The target was major sperm protein from Rhabditida.

Target sequence: MADKKQYIATDPPEKIKFRPDPQEEQKSYLKITNKSEMKQAFKVKCTRNDLFRIKPATGILDYNQTLTIALIYRGGQEKLPSEERHHFGVYHIPAPEGCTCEGAWAEHYGPPQGEHKLRVVWE

Starting minibinder sequence: SGERAALFKRIVAQYEPEAKRAAAGVDWKELTDLADGGEATRERLLALTRPENRPVVRRVFEAARAEGFSEDESARRLSGHFLHFLLNQ

Computed backbone of the complex, before any changes:
């Protein structure tokens, strides 16, 4: 069963804002902070890879490390993709010392230690 | 226990190509929500699985039952393996 204790804090906590411009490429920024004493291996995913890009999408956070992630709307659409619900998800598991992000995830079976969904809004 | 986890992993490994295909066809957010809620059942996992991939899911349950896993334990464990495949693709 996934532990709901907060190990990663996100800023903003619930929403990722893009301007309601369907054509222009846009960036929004997400800060993630590891509040646990164990290193955390993270992955960030989105609902549509053809509409969004994430930089960086994976990595390891030390205790109290904050990382800024660029969440990119690719643009190039004739109209806003607001008819569908879009999200970014931050998934994380403990990373043992010396373990790579890929290595930690390759050995993990079951739910991630935590999941943080961030809703896309067009304002 | 670690022995039961290793045994289940070996069962899934017998069907790994098909199990990976089955996992790839599941909406991973729905699967994550199911696994996070702790209410994975055979019926719910089959409902999330595309019809063409349901035979391998049933076969894993049959093999697990032969090794003494209950349906509930198999559902939880197989859901975790699906998440593993989806999060590592």
């Amino acid at each position: 069963m996934a532990d709901k204790k907060q190990y990663i804090a996100t800023d903003p906590p619930e929403k990722i804002k893009f301007r309601p411009d369907p054509q222009e490429e846009q960036k929004s920024y997400l800060k993630i902070t590891n509040k646990s004493e164990m290193k955390q291996a993270f992955k960030v995913k989105c609902t549509r890879n053809d509409l969004f890009r994430i930089k960086p999408a994976t990595g390891i956070l030390d205790y109290n490390q904050t990382l800024t992630i660029a969440l990119i709307y690719r643009g190039g659409q004739e109209k806003l993709p607001s008819e569908e619900r879009h999200h970014f998800g931050v998934y994380h598991i403990p990373a043992p010392e010396g373990c790579t992000c890929e290595g930690a995830w390759a050995e993990h079976y079951g739910p991630p230690q935590g999941e943080h969904k961030l809703r896309v809004v067009w304002e | 226990s670690g022995e039961r986890a290793a045994l289940f992993k070996r069962i899934v490994a017998q069907y790994e190509p098909e199990a990976k295909r089955a996992a790839a066809g599941v909406d991973w957010k729905e699967l994550t929500d199911l696994a996070d809620g702790g209410e994975a059942t055979r019926e719910r996992l089959l409902a999330l699985t595309r019809p063409e991939n349901r035979p391998v899911v049933r076969r894993v349950f049959e093999a697990a039952r032969a090794e003494g896993f209950s349906e509930d334990e198999s559902a939880r464990r197989l859901s975790g393996h699906f998440l593993h495949f989806l999060l590592n693709q």

All structures and binding outcomes described here were predicted computationally, and none was measured.

## Candidate 1: H81E

The swap H81E, in binder helix 5, ranked worse than the start, which remained the working design. His81 had rested against target Tyr109, whereas the glutamate variant could not be placed reliably on the target. A carboxylate was probably a poorer partner for that aromatic ring.

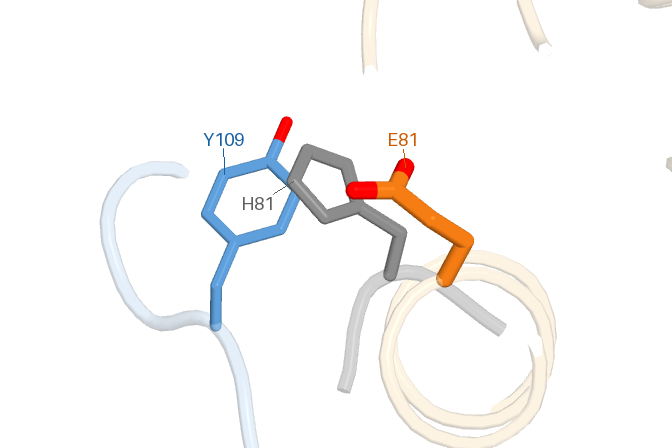
H81E beside target Tyr109, with the old side chain in gray, the new one in orange and the target in blue. Dashes in these pictures mark polar contacts in a single prediction; the discussion ignores those that don't recur across predictions.

## Candidate 2: W28L

With W28L in helix 2, the modelled interface improved, and the swap was kept. Leucine touched target Lys45 and Tyr91, as tryptophan had. Binder Lys29 also reached target Lys117, and binder Thr32 reached target Pro112, suggesting that removing the bulky indole let the helix settle against the target.

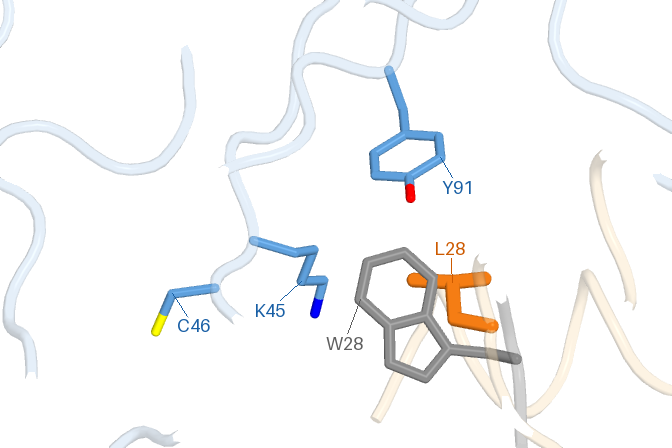
W28L with target Lys45, Cys46 and Tyr91.

## Candidate 3: K29F

K29F, also in helix 2, ranked higher and became the working design. Lys29 had lain against target His87, Glu115 and Lys117, bringing two positive charges close together. Phenylalanine spread across target Cys46, Thr47, His87, Phe88, Gly89 and Lys117, while binder Asp33 gained a salt bridge to that lysine. Broader packing and relief of repulsion apparently outweighed contacts lost at target Pro111 and Pro112.

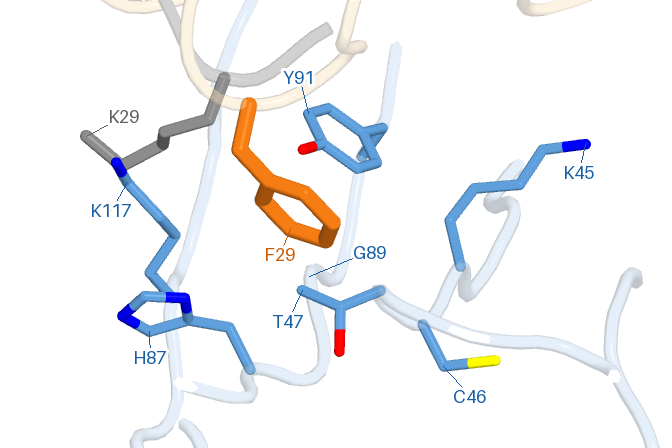
K29F with target Cys46, Thr47, His87, Gly89 and Lys117.

## Candidate 4: N88L

Computed binding went down with N88L in helix 5, so the swap was dropped. Asn88 had hydrogen-bonded to the backbone of target Trp105 and Ala106. Leucine touched both residues, but its nonpolar side chain could not supply those bonds, a likely reason for the decline.

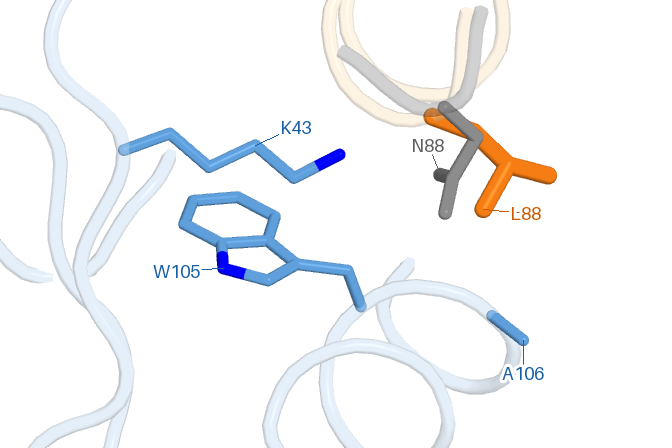
N88L with target Lys43, Trp105 and Ala106.

## Candidate 5: D36M and H84I

The combination of D36M in helix 2 and H84I in helix 5 was superior by the score, and both were carried forward. Asp36 had made no lasting contact, whereas methionine lay along target Pro112, Gly114 and Glu115. Isoleucine gave up histidine's hydrogen bonds to target Tyr109 and the His108 backbone, and instead pressed against target Trp105, His108, Gly110 and Pro112. This comparison alone could not apportion the gain between the swaps.

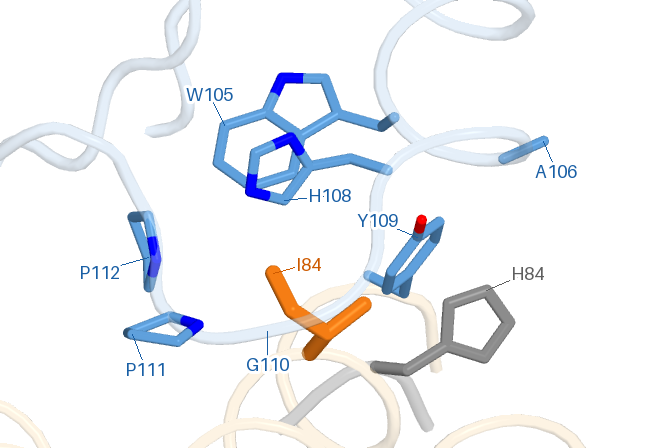
H84I with target Trp105, Ala106 and the loop from His108 to Pro112.

## Candidate 6: L87R

L87R, in helix 5, ranked far lower and was discarded. Leu87 had nestled against target Lys45, Tyr91 and Trp105, with its backbone hydrogen-bonded to target Lys43. The arginine variant had no dependable binding pose. A positive charge plausibly suited neither the aromatic rings nor the nearby lysines.

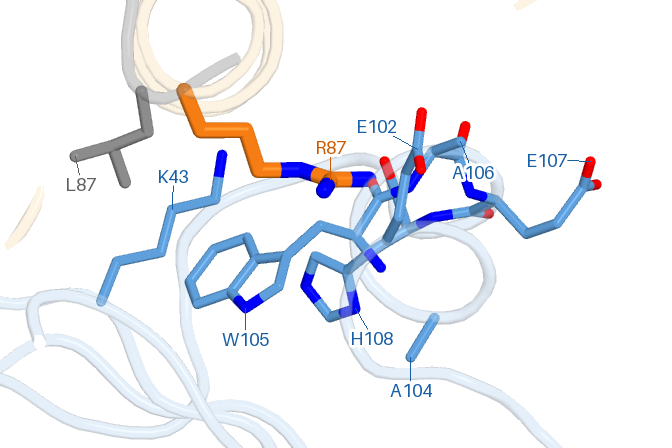
L87R laid onto the earlier design's pose, with target Lys43, Glu102, Trp105 and Ala106.

## Candidate 7: L83F

The modelled interface deteriorated sharply with L83F in helix 5, and leucine stayed. Both side chains contacted target Tyr91 and Pro112, so the contacts did not explain the loss. The larger, rigid ring may have fitted the space poorly.

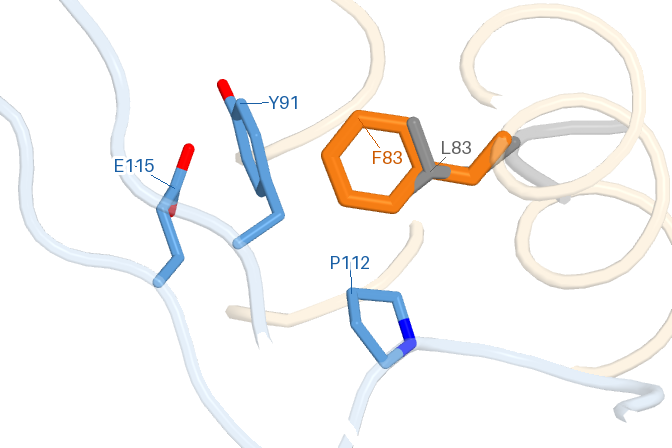
L83F with target Tyr91, Pro112 and Glu115.

## Candidate 8: L87A

L87A was far inferior by the score and was not kept. With alanine replacing the leucine that had spanned target Lys45, Tyr91 and Trp105, the binder's placement became uncertain. Together with the arginine result, this suggested that the site needed hydrophobic bulk as well as an absence of positive charge.

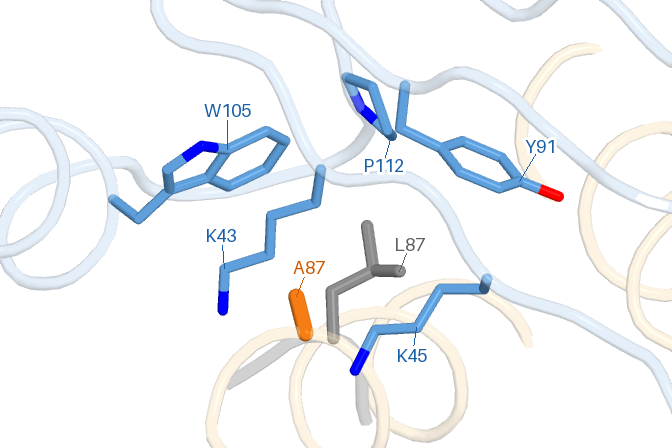
L87A with target Lys43, Lys45, Tyr91, Trp105 and Pro112.

## Candidate 9: T32H and G80L

Together, T32H in helix 2 and G80L in helix 5 ranked far worse, and neither was retained. Histidine preserved threonine's hydrogen bond to target Tyr91 and added contact with target Lys117. Leucine leaned on target Pro111, which glycine had only grazed. However, binder Met36, His81 and Ile84 lost contact with target Gly114, Tyr109 and Trp105, respectively. The added bulk may have displaced these neighbours, though either swap could have been responsible.

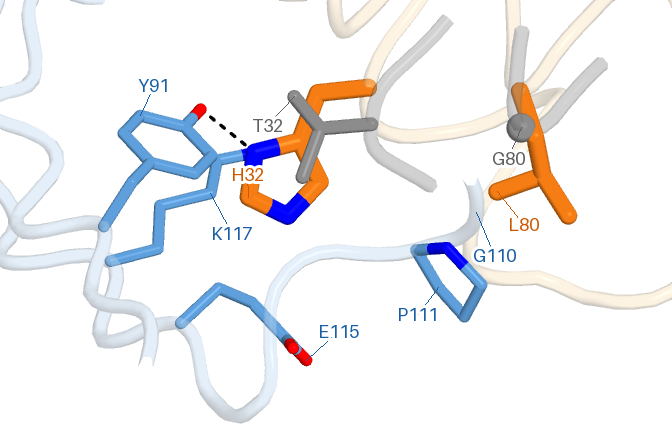
T32H and G80L with target Tyr91, Gly110, Pro111, Glu115 and Lys117.

## Candidate 10: L83K

L83K ranked lower, leaving the working design unchanged. Lysine kept leucine's contact with target Pro112 and formed a salt bridge to target Glu115, but left target Tyr91. Binder Met36 meanwhile lost its contacts with target Pro112, Gly114 and Glu115. The charge pair seemed not to repay the lost packing.

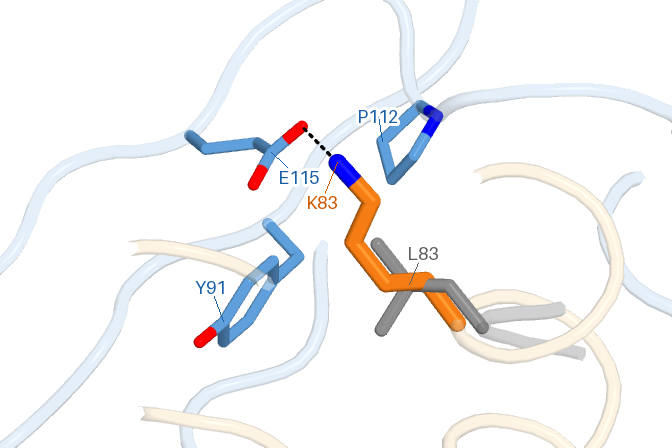
L83K with target Tyr91, Pro112 and Glu115.

## Candidate 11: N88Y

With N88Y, computed binding went down steeply, and asparagine was retained. Tyrosine lay against target Trp105 and Ala106 and bonded to target Lys43 through its own backbone, but asparagine's hydrogen bond to the Trp105 backbone was gone. As with leucine, the result pointed to a need for a compact hydrogen-bond donor.

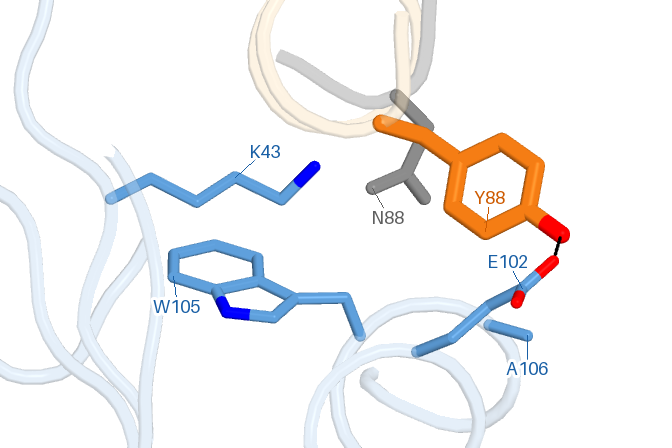
N88Y with target Lys43, Glu102, Trp105 and Ala106.

## Candidate 12: F29Y

F29Y was inferior by the score and was set aside. Tyrosine gained a hydrogen bond to the backbone of target Lys45 and still touched Cys46 and Thr47, but lost target His87, Phe88 and Gly89. Satisfying the hydroxyl may have drawn the ring away from that strand.

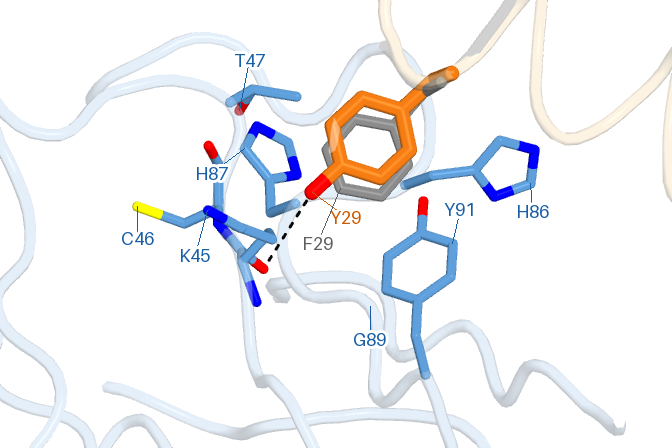
F29Y with target Lys45, Cys46, Thr47, His87 and Gly89.

## Candidate 13: D33Y

D33Y, in helix 2, ranked about level with the working design, which kept aspartate. The salt bridge to target Lys117 disappeared, and tyrosine found no consistent partner. That bridge therefore appeared to contribute little.

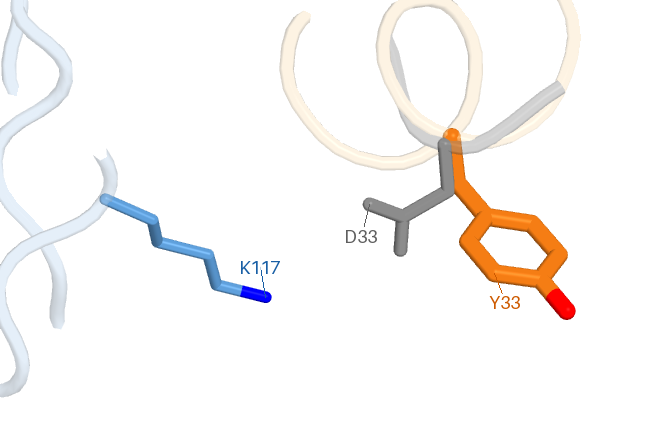
D33Y with target Lys117.

## Candidate 14: I84H

I84H, a return to the starting residue, improved the modelled interface and was adopted. In place of isoleucine's nonpolar contacts, histidine met target Ala106 and Tyr109 and hydrogen-bonded to Tyr109 and the His108 backbone. Binder Lys9, in helix 1, also gained a hydrogen bond to Tyr109. This target loop seemed to prefer a polar ring. The design now differed from candidate 3 only by D36M, which tied the gain in candidate 5 to methionine.

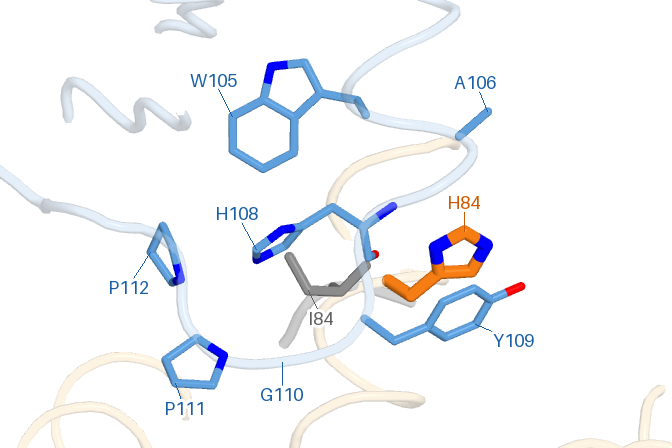
I84H with target Trp105, Ala106, His108 and Tyr109.

## Candidate 15: F29W and H84S

Pairing F29W with H84S ranked worse, and both swaps were dropped. Tryptophan added target Lys45 but lost phenylalanine's contacts with Phe88, Tyr91 and Lys117. Serine kept the bond to the target His108 backbone, but lost the bond to Tyr109 and the contact with Ala106. Either swap, or both, could have caused the decline.

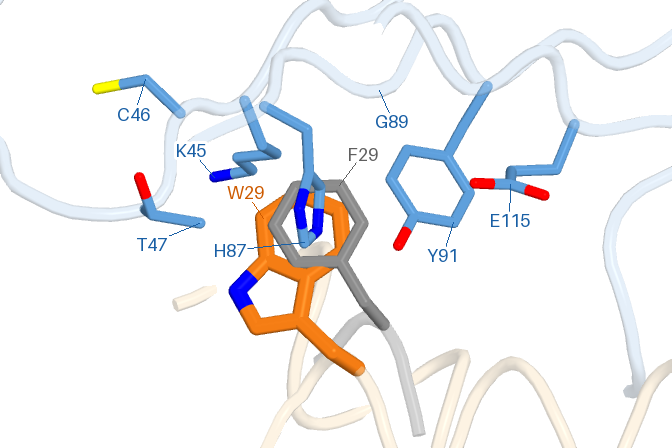
F29W with target Lys45, Cys46, Thr47, His87, Gly89 and Tyr91.

## Candidate 16: L28V

After L28V, the modelled interface deteriorated, so leucine remained. It had reached target Lys45 and Tyr91, whereas valine only brushed Tyr91. Valine was probably too short, and its branching near the backbone also tends to suit helices less well.

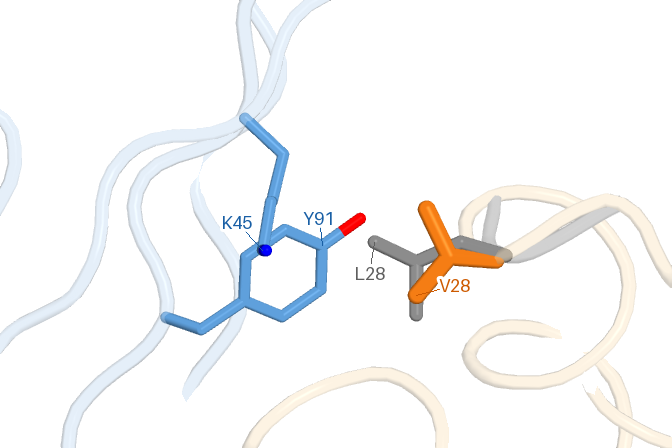
L28V with target Lys45 and Tyr91.

## Candidate 17: M36N

M36N ranked far lower and was not adopted. Asparagine exchanged methionine's packing against target Pro112 and Gly114 for a hydrogen bond to target Glu115. Binder Lys9, Phe29 and Thr32 also lost contacts. Consistent with the earlier aspartate, a short polar side chain seemed a poor substitute for a long nonpolar one.

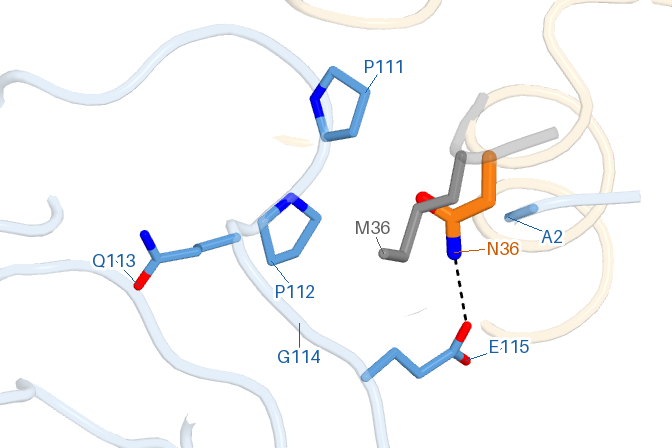
M36N with the target segment from Pro111 to Glu115.

## Final design and target preferences

Candidate 14 was the best design overall, carrying W28L, K29F and D36M. It ranked far better than the start, and its interface was predicted with confidence.

Final sequence: SGERAALFKRIVAQYEPEAKRAAAGVDLFELTDLAMGGEATRERLLALTRPENRPVVRRVFEAARAEGFSEDESARRLSGHFLHFLLNQ

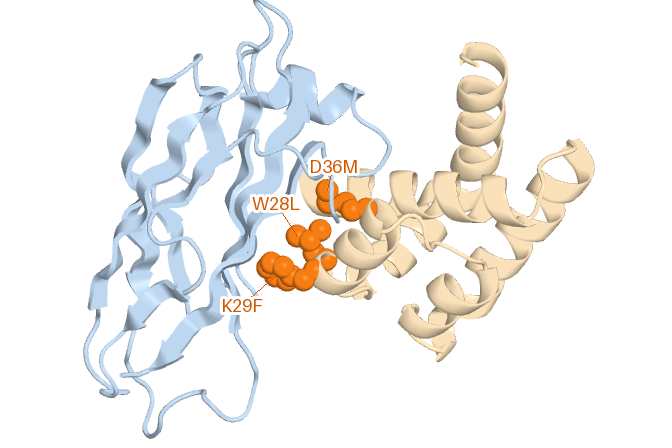
The final complex, with the target in pale blue, the binder in pale orange and the side chains that differ from the start as orange spheres.

On binder helix 2, the predictions favored well-fitted hydrophobic side chains. Leu28 met target Lys45 and Tyr91, Phe29 covered the target surface around Cys46 and His87 to Gly89, and Met36 reached target Pro112 and Gly114. The salt bridge from binder Asp33 appeared dispensable.

On helix 5, they favored leucine at position 83 and at position 87, the latter against target Lys45, Tyr91 and Trp105. Polar side chains were preferred along the target's Trp105 to Tyr109 stretch: binder His81 against Tyr109, binder His84 bonded to Tyr109 and the His108 backbone, and binder Asn88 bonded to the backbone of Trp105 and Ala106.

The predictions disfavored the charged residues tried at binder positions 29, 81, 83 and 87, short side chains at 28, 36 and 87, and bulkier replacements at 28, 83 and 88. New hydrogen bonds or salt bridges at 29, 36 and 83 did not pay when they came at the expense of packing.